How does an antibody grip a surface where charged and greasy side chains lie side by side? This site, on the Rho-binding antiterminator of an unclassified Glaciecola, mixes carboxylates and basic groups with aliphatic and aromatic residues. A binder has to cover the nonpolar parts without leaving buried charges unpaired.

The target sequence, possibly one domain of the protein, is: MITCKAHDYLEIACMYRLRVRLYMLNGDLIEGLALDTTRTVDNQEAILLERDHDPIKIALIGIESMESITHNSYFSKVDISRV

The starting antibody Fv is: VH: QVKLQQSGAEFVKAGASVKLSCKTSGYTSTVYAYHWVKQSPGQGLEWIGEIFRHIGITNYNQKFKGKATLTVDKSSSTAYMHLNSLTSEDSAVYYCTSKSRKSDSWGQGTTVTVSS VL: DIELTQSPLSLPVSLGDQASISCTSSQSLVVSKGNILLHWYLQKPGQSPKLLIYTLSNRASGVPDRFSGSGSGTDFTLKISRVEAADLGIYFCSQTPEGLHTFGGGTKLEIK

Structure prediction before any mutation:
């Protein structure tokens, strides 16, 4: 489940092009530049990350938490999905 | 599409306060942040600050700290800006803007005229 | 803080002319290759500002292709290949680094 507060933080990351590290529920770590929020081909809410100029869509429901690698005044690390 | 409707013109005396409003209609679920911008006659645009709708975080241009206070009422989808201790230098048109990932919407502006 | 300096302050043109408006930042605006958070706005007389170009060179919806944005590092240019009456107004550059938004001082595009 994705909270309204999590959506605000995702928008901050995209609006200011923050570089983020995503802690995936499956244990993976994915890093990239936050570009936009979008949807996957199966219509899941997603974040678009730029990784070495190769954008990738990552479904929000698969993300446990998001950490900002870019220093900023809004957050350091925030929860995205809740169990 | 997102539409922003700002409150009407304000004619106030120096030293008073005003509270400007910015009501969002249309695709309101896509609005995450409100920004406010000042435009004085013969001057450019000055960013006043921002407020994030759900987390309530504000960030202000240092020039406007202590002058402006931003709030949002989530249930009515209305952003507010309170300007205190008005002087003639505060006479300007004030815009609210809403940036979603797909749109850049500006209100029509609210003229504030401060008389001594 | 990043300062944006526009030139000229006023740009008189004849309809059909090419116009070129400069914006210079006090610091580099590059986030990554292809990601320069510099934007252009047009404010027509009696109207609110409207987004024209976002992220250096991308035209906003409905903006004709006679508008182009370019630049690198600290120096940015908006070009209009053939000025029409609807293009008259004040052009602002803007940048949006984390938590700080600034505008250039504006360039008034007007008839000679």

Numbering runs sequentially along each chain. Binder residues are marked VH or VL, and all others belong to the target. Every structure and outcome here comes from a computational model, so the effects are plausible but untested by experiment. Each candidate is built on the incumbent, the best design so far, and compared with it.

## VH 55 and 101

What happens with VH I55D/R101W? The modelled interface deteriorates sharply, and no reliable pose emerges.

VH Ile55 lies against the helix bearing Lys5, Asp8 and Tyr9, while VH Arg101 forms salt bridges with Glu11 and Asp36. The mutations would bring a negative charge near Asp8 and take a positive one from an acidic patch. Either could do the damage.

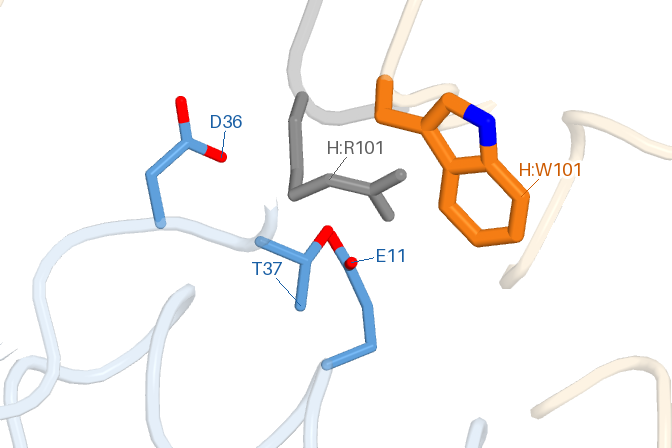
VH R101W is laid onto the earlier pose near Glu11, Asp36 and Thr37, with the old side chain gray, the new one orange and target residues blue. These views use one predicted model apiece and draw its polar contacts as dashes; the description keeps to bonds found in a majority of the models.

## VL 32 and 99

Can the rim take two aspartates, VL S32D/G99D? By the model, this candidate is far less likely to bind.

VL Ser32 only grazes Leu33 and the target's Glu50, and VL Gly99 grazes Tyr16 and Tyr74. With no dependable pose afterwards, we can only infer that a carboxylate sits badly beside another acid or against aromatic rings.

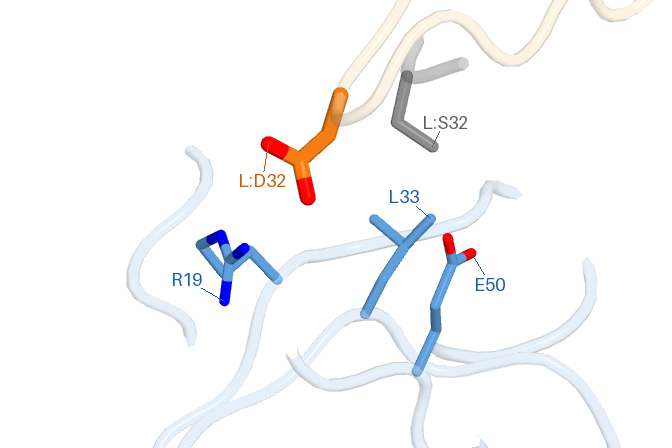
VL S32D is laid onto the earlier pose near the target's Arg19, Leu33 and Glu50.

## VH 59

What does VH N59L do? The modelled interface holds about level, and the incumbent stays.

VH Asn59 hydrogen-bonds to Tyr74, whereas leucine rests against it. Tyrosine offers both a hydroxyl and a ring, so one contact may substitute for the other. Elsewhere, the VL chain loses some packing on Leu33 and Tyr16.

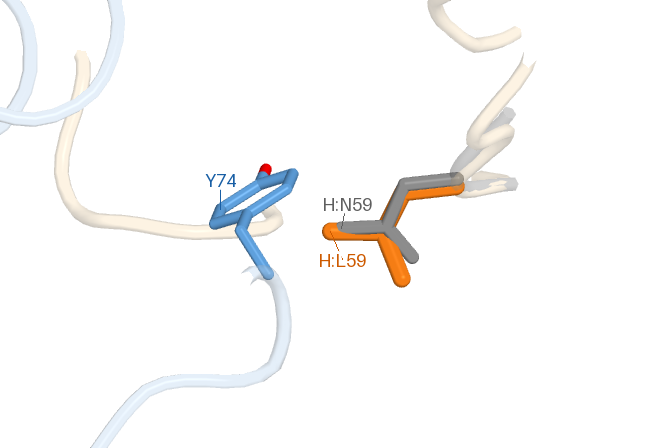
VH N59L is shown beside Tyr74.

## VL 97 and 101

How does VL P97V/H101Y fare? The model rates it less likely to bind and cannot place it with confidence.

In the incumbent, VL His101 both hydrogen-bonds to Tyr16 and packs against it, and VL Pro97 brushes the same residue. A larger ring might crowd this spot, or losing proline might loosen CDR-L3.

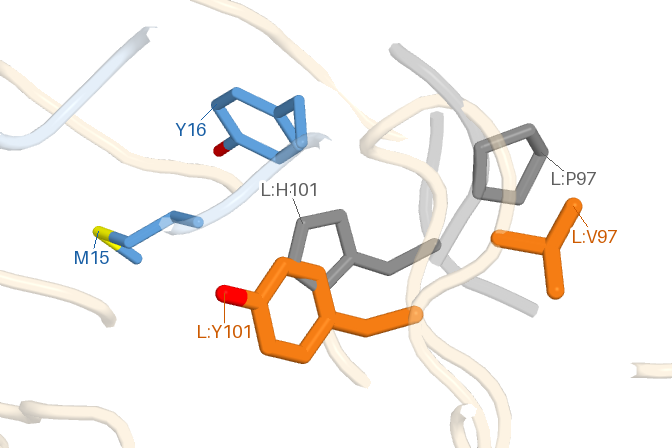
VL P97V/H101Y is shown with Met15 and Tyr16.

## VH 32 and 100

What follows from the smaller side chains of VH Y32L/S100G? The modelled interface improves, and this candidate becomes the incumbent.

VH Tyr32 leans on His7 and Glu11, and leucine keeps only Glu11. VH 100 makes no lasting contact before or after, and VH His54 loses a hydrogen bond to Asp8. These contacts do not explain the gain, though less bulk may let the loops settle against the helix.

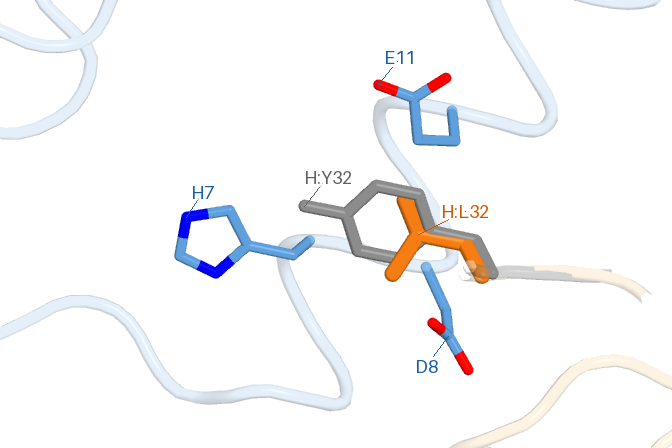
VH Y32L is shown with His7, Asp8 and Glu11.

## VH 101 and VL 99

Now what about VH R101K with VL G99L? The pair is more likely to bind, by the model, and both mutations carry forward.

Lysine gives up arginine's salt bridge to Glu11 but keeps the one to Asp36. It hydrogen-bonds to the side chain and backbone of Thr37, and its own backbone bonds to Glu11. Its compact ammonium group may fit this polar niche better. VL Leu99 just reaches Ser73 and Tyr74, and VH Leu32 gains packing on Ile12, so the credit cannot be assigned to lysine alone.

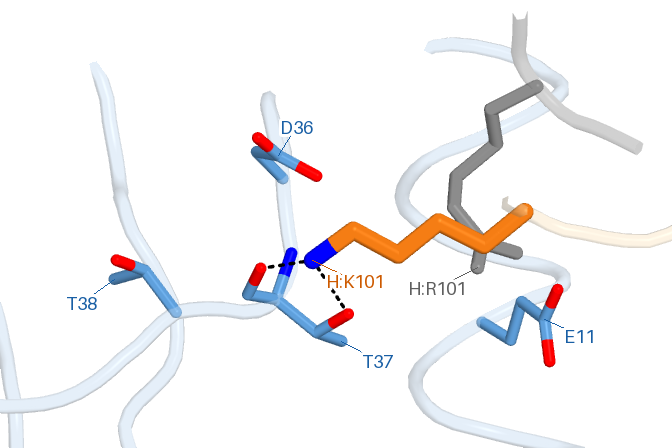
VH R101K is shown with Glu11, Asp36, Thr37 and Thr38, with the old binder laid onto the new pose.

## VH 56

Does VH G56D make a difference? Yes, the modelled interface improves, and the aspartate joins the incumbent.

Neither residue holds a steady contact with the target, so the contacts offer no explanation. An effect on the shape of CDR-H2 or on longer-range electrostatics is conceivable.

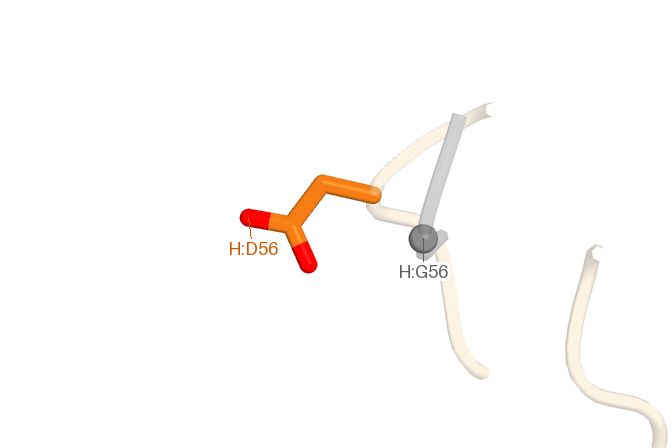
VH G56D is shown with no target residue close enough to draw.

## VH 32

What does a large ring bring in VH L32W? The modelled interface deteriorates badly.

VH Leu32 by now nestles among Asp8, Glu11, Ile12 and Met15, and tryptophan retains only Glu11 and Met15. VH Lys101 also loses its Asp36 salt bridge and its backbone bond to Glu11. The indole probably wedges the surfaces out of register, and new hydrogen bonds elsewhere do not compensate.

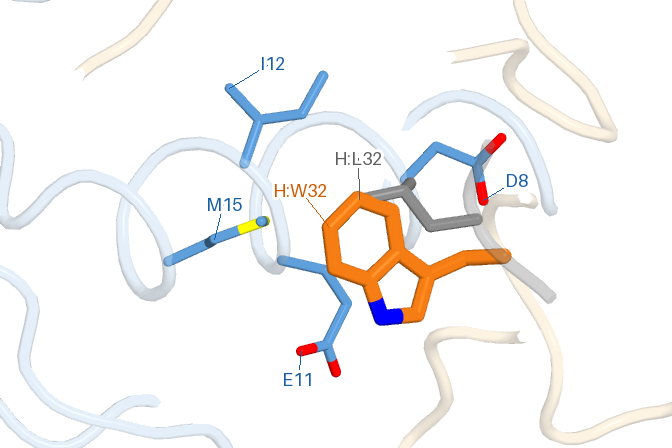
VH L32W is shown among Asp8, Glu11, Ile12 and Met15.

## VH 54 and 55

How does CDR-H2 respond to VH H54I/I55K? Binding becomes much less likely, by the model.

VH His54 packs against Cys4 and Asp8, and VH Ile55 against Asp8 and Tyr9. The new isoleucine shifts onto Lys5, Asp8 and Tyr9, while the lysine finds no stable partner. VH Arg53 gains a salt bridge to Asp8, but VH Leu32 leaves Ile12. The loop seems to trade a close fit for a poorer one.

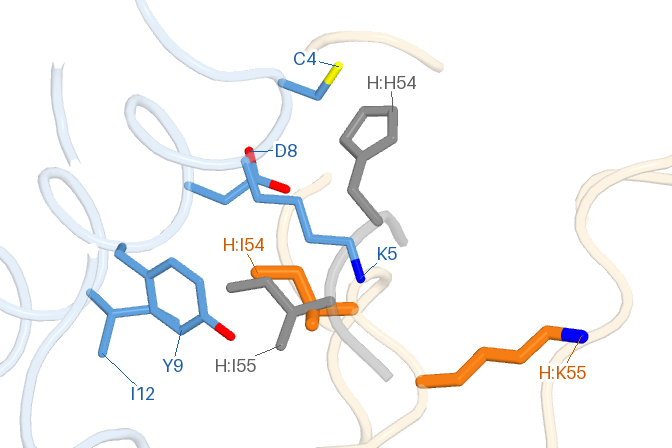
VH H54I/I55K is shown with Cys4, Lys5, Asp8, Tyr9 and Ile12.

## VL 37

What does proline do in VL L37P? It makes the design less likely to bind in the model.

VL Leu37 rests on Tyr16, and proline loses that contact. Nearby, VL Asn35 drops its hydrogen bonds to Arg17 and the target's Glu50, along with its packing on Leu33. Proline's constrained backbone may distort CDR-L1.

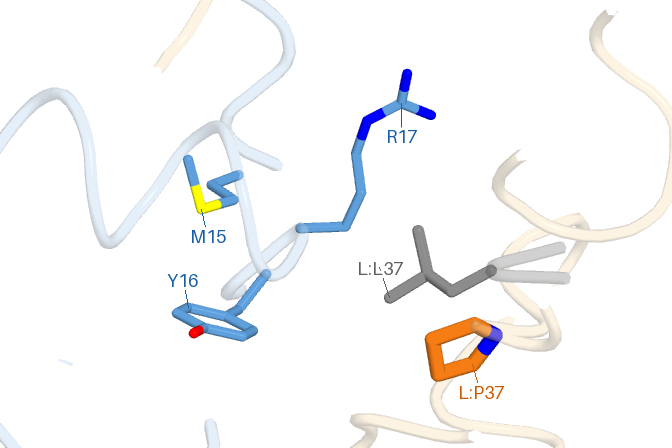
VL L37P is shown with Met15, Tyr16 and Arg17.

## VH 50 and 54

Where does VH E50V/H54S lead? To a large deterioration of the modelled interface.

VH Glu50 hydrogen-bonds to Tyr74 and packs against it, while valine hardly reaches it and has no polar tip. VH Ser54 still touches Cys4 and bonds to Asp8 through its backbone. Yet VH Leu32 comes away from Asp8, Ile12 and Met15, suggesting that the changes unseat the central packing.

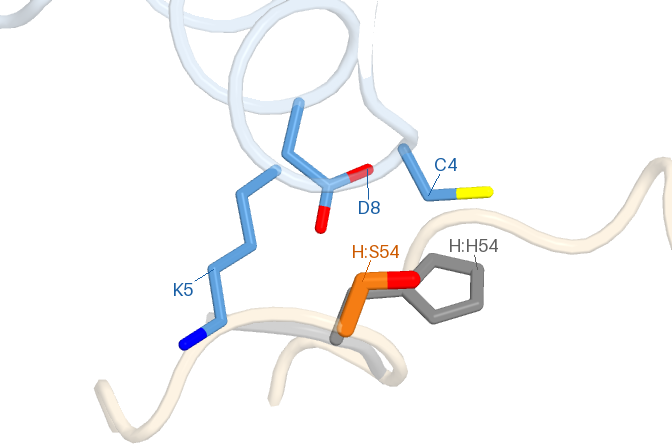
VH H54S is shown with Cys4, Lys5 and Asp8.

## VH 100 and 101

What if CDR-H3 takes VH G100N/K101R? The modelled interface deteriorates.

Arginine bridges both Glu11 and Asp36, but it lacks lysine's hydrogen bonds to Thr37 and brings its charge close to Arg17. VH Asn100, like glycine, only skims Glu11 and Met15. Repulsion or lost backbone freedom could be responsible; either way, extra salt bridges do not guarantee a better prediction.

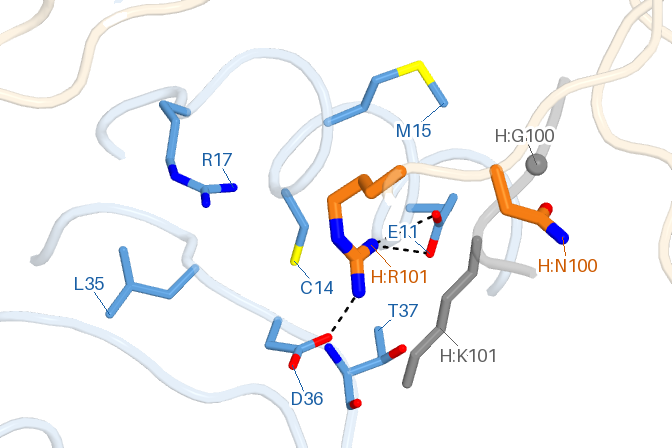
VH G100N/K101R is shown with target residues including Glu11, Arg17, Asp36 and Thr37, with the old binder laid onto the new pose.

## Isomers at VL 37

Does the model distinguish isomers, as in VL L37I? It does, and finds isoleucine less likely to bind.

Isoleucine keeps leucine's packing on Tyr16 and adds Arg17, so the contacts leave the decline unexplained. Like proline, it is bulky close to the backbone, which may not suit this position.

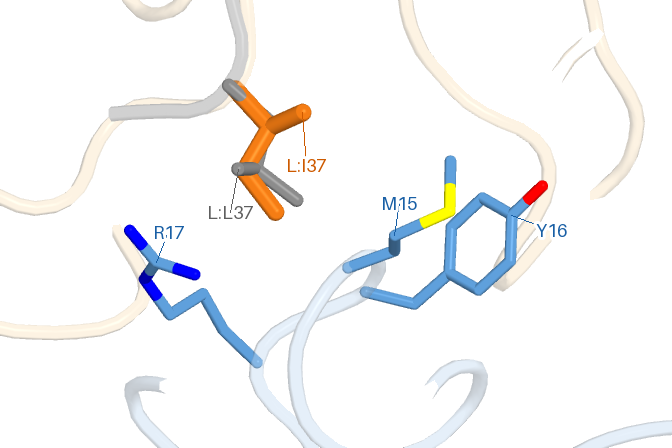
VL L37I is shown with Met15, Tyr16 and Arg17.

## VH 55

What comes of VH I55W? The chance of binding falls steeply, by the model, and no trustworthy pose remains.

VH Ile55 fits against Asp8 and Tyr9, where an indole may simply be too large. Aspartate and lysine also fared poorly here, though each came with a second mutation. Together they suggest a need for a medium-sized nonpolar residue.

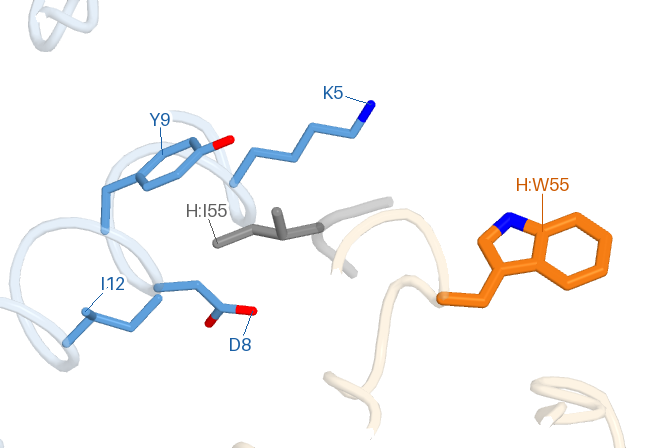
VH I55W is laid onto the earlier pose near Lys5, Asp8, Tyr9 and Ile12.

## VH 32 and VL 98

How do the charge changes of VH L32R with VL E98H play out? The modelled interface deteriorates severely.

Arginine forms a salt bridge with Asp8 but abandons leucine's nonpolar partners, Ile12 and Met15. VL His98 loses the glutamate's contact with Asn72, and VH Lys101 loses its backbone bond to Glu11. The new ion pair apparently cannot pay for these losses.

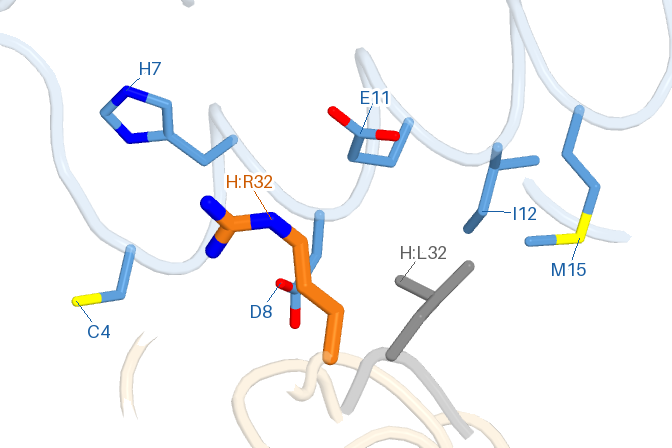
VH L32R is shown with Cys4, His7, Asp8, Glu11, Ile12 and Met15.

## VH 32 and VL 96

And VH L32Y with VL T96D? This candidate is far less likely to bind, according to the model.

Tyrosine misses Ile12, and VH Lys101 loses its links to Glu11 and Asp36, much as with tryptophan. Meanwhile VL Asp96 only grazes Tyr16, which threonine packs against. Both mutations may contribute, but every larger replacement for VH Leu32 has given up Ile12.

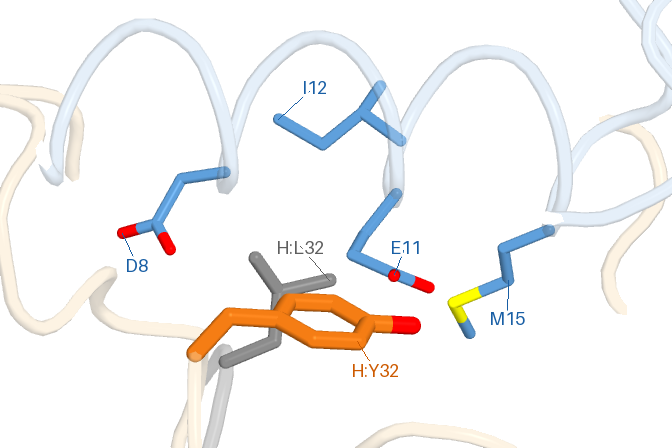
VH L32Y is shown among Asp8, Glu11, Ile12 and Met15.

## VH 57 and VL 100

What is the effect of VH I57V with VL L100P? The modelled interface improves, and the candidate replaces the incumbent.

VH Ile57 packs on Tyr74, whereas valine just brushes it and Ser73. VL 100 has no steady contact as either residue, but packing on Tyr16 passes from VL His101 to VL Pro97. The new proline may favorably shape CDR-L3, though neither mutation is tested alone.

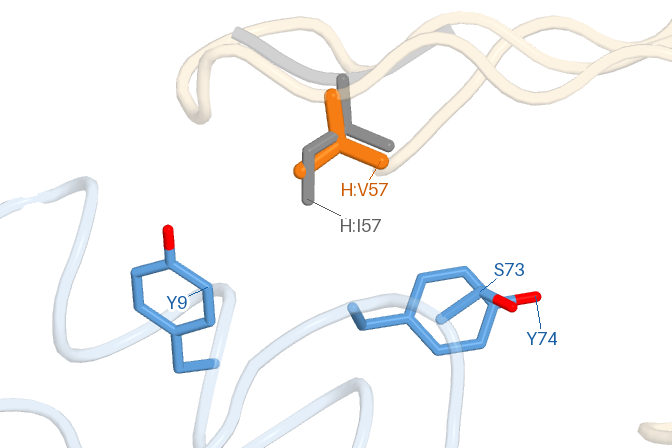
VH I57V is shown with Tyr9, Ser73 and Tyr74.

## What the target wants

The best design carries VH Y32L/G56D/I57V/S100G/R101K and VL G99L/L100P. Its interface is confidently modelled, and it is predicted to be far more likely to bind than the starting Fv.

Its sequence is: VH: QVKLQQSGAEFVKAGASVKLSCKTSGYTSTVLAYHWVKQSPGQGLEWIGEIFRHIDVTNYNQKFKGKATLTVDKSSSTAYMHLNSLTSEDSAVYYCTSKGKKSDSWGQGTTVTVSS VL: DIELTQSPLSLPVSLGDQASISCTSSQSLVVSKGNILLHWYLQKPGQSPKLLIYTLSNRASGVPDRFSGSGSGTDFTLKISRVEAADLGIYFCSQTPELPHTFGGGTKLEIK

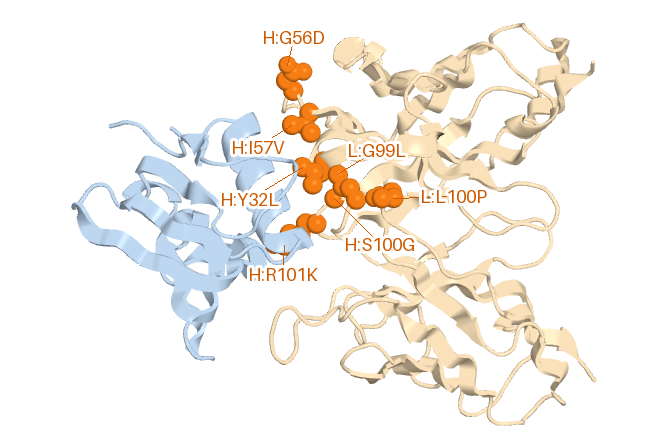
The final complex shows the target in pale blue, the binder in pale orange and the side chains that differ from the start as orange spheres.

Along the target's helix, the predictions favor medium-sized nonpolar side chains: VH Leu32 among Asp8, Glu11, Ile12 and Met15, and VH Ile55 against Lys5 and Tyr9. Beside them, the ring of VH His54 covers Cys4 and Asp8, and VH Phe52 spans Ile12 and Tyr74.

The polar partners they favor are VH Lys101 for Glu11, Asp36 and Thr37, VH Glu50 for Tyr74, and VL Asn35 for Arg17 and the target's Glu50. VL Leu37, Thr96 and Pro97 enclose Tyr16, while VL Val31 covers Arg17 and Leu33.

The predictions disfavor bulky or charged residues at VH 32 and 55, proline or isoleucine at VL 37, and losing the positive charge at VH 101. Added aspartates in the VL loops also look risky. Much of this rests on paired mutations, but the recurring preference is for a close fit over extra bulk or salt bridges.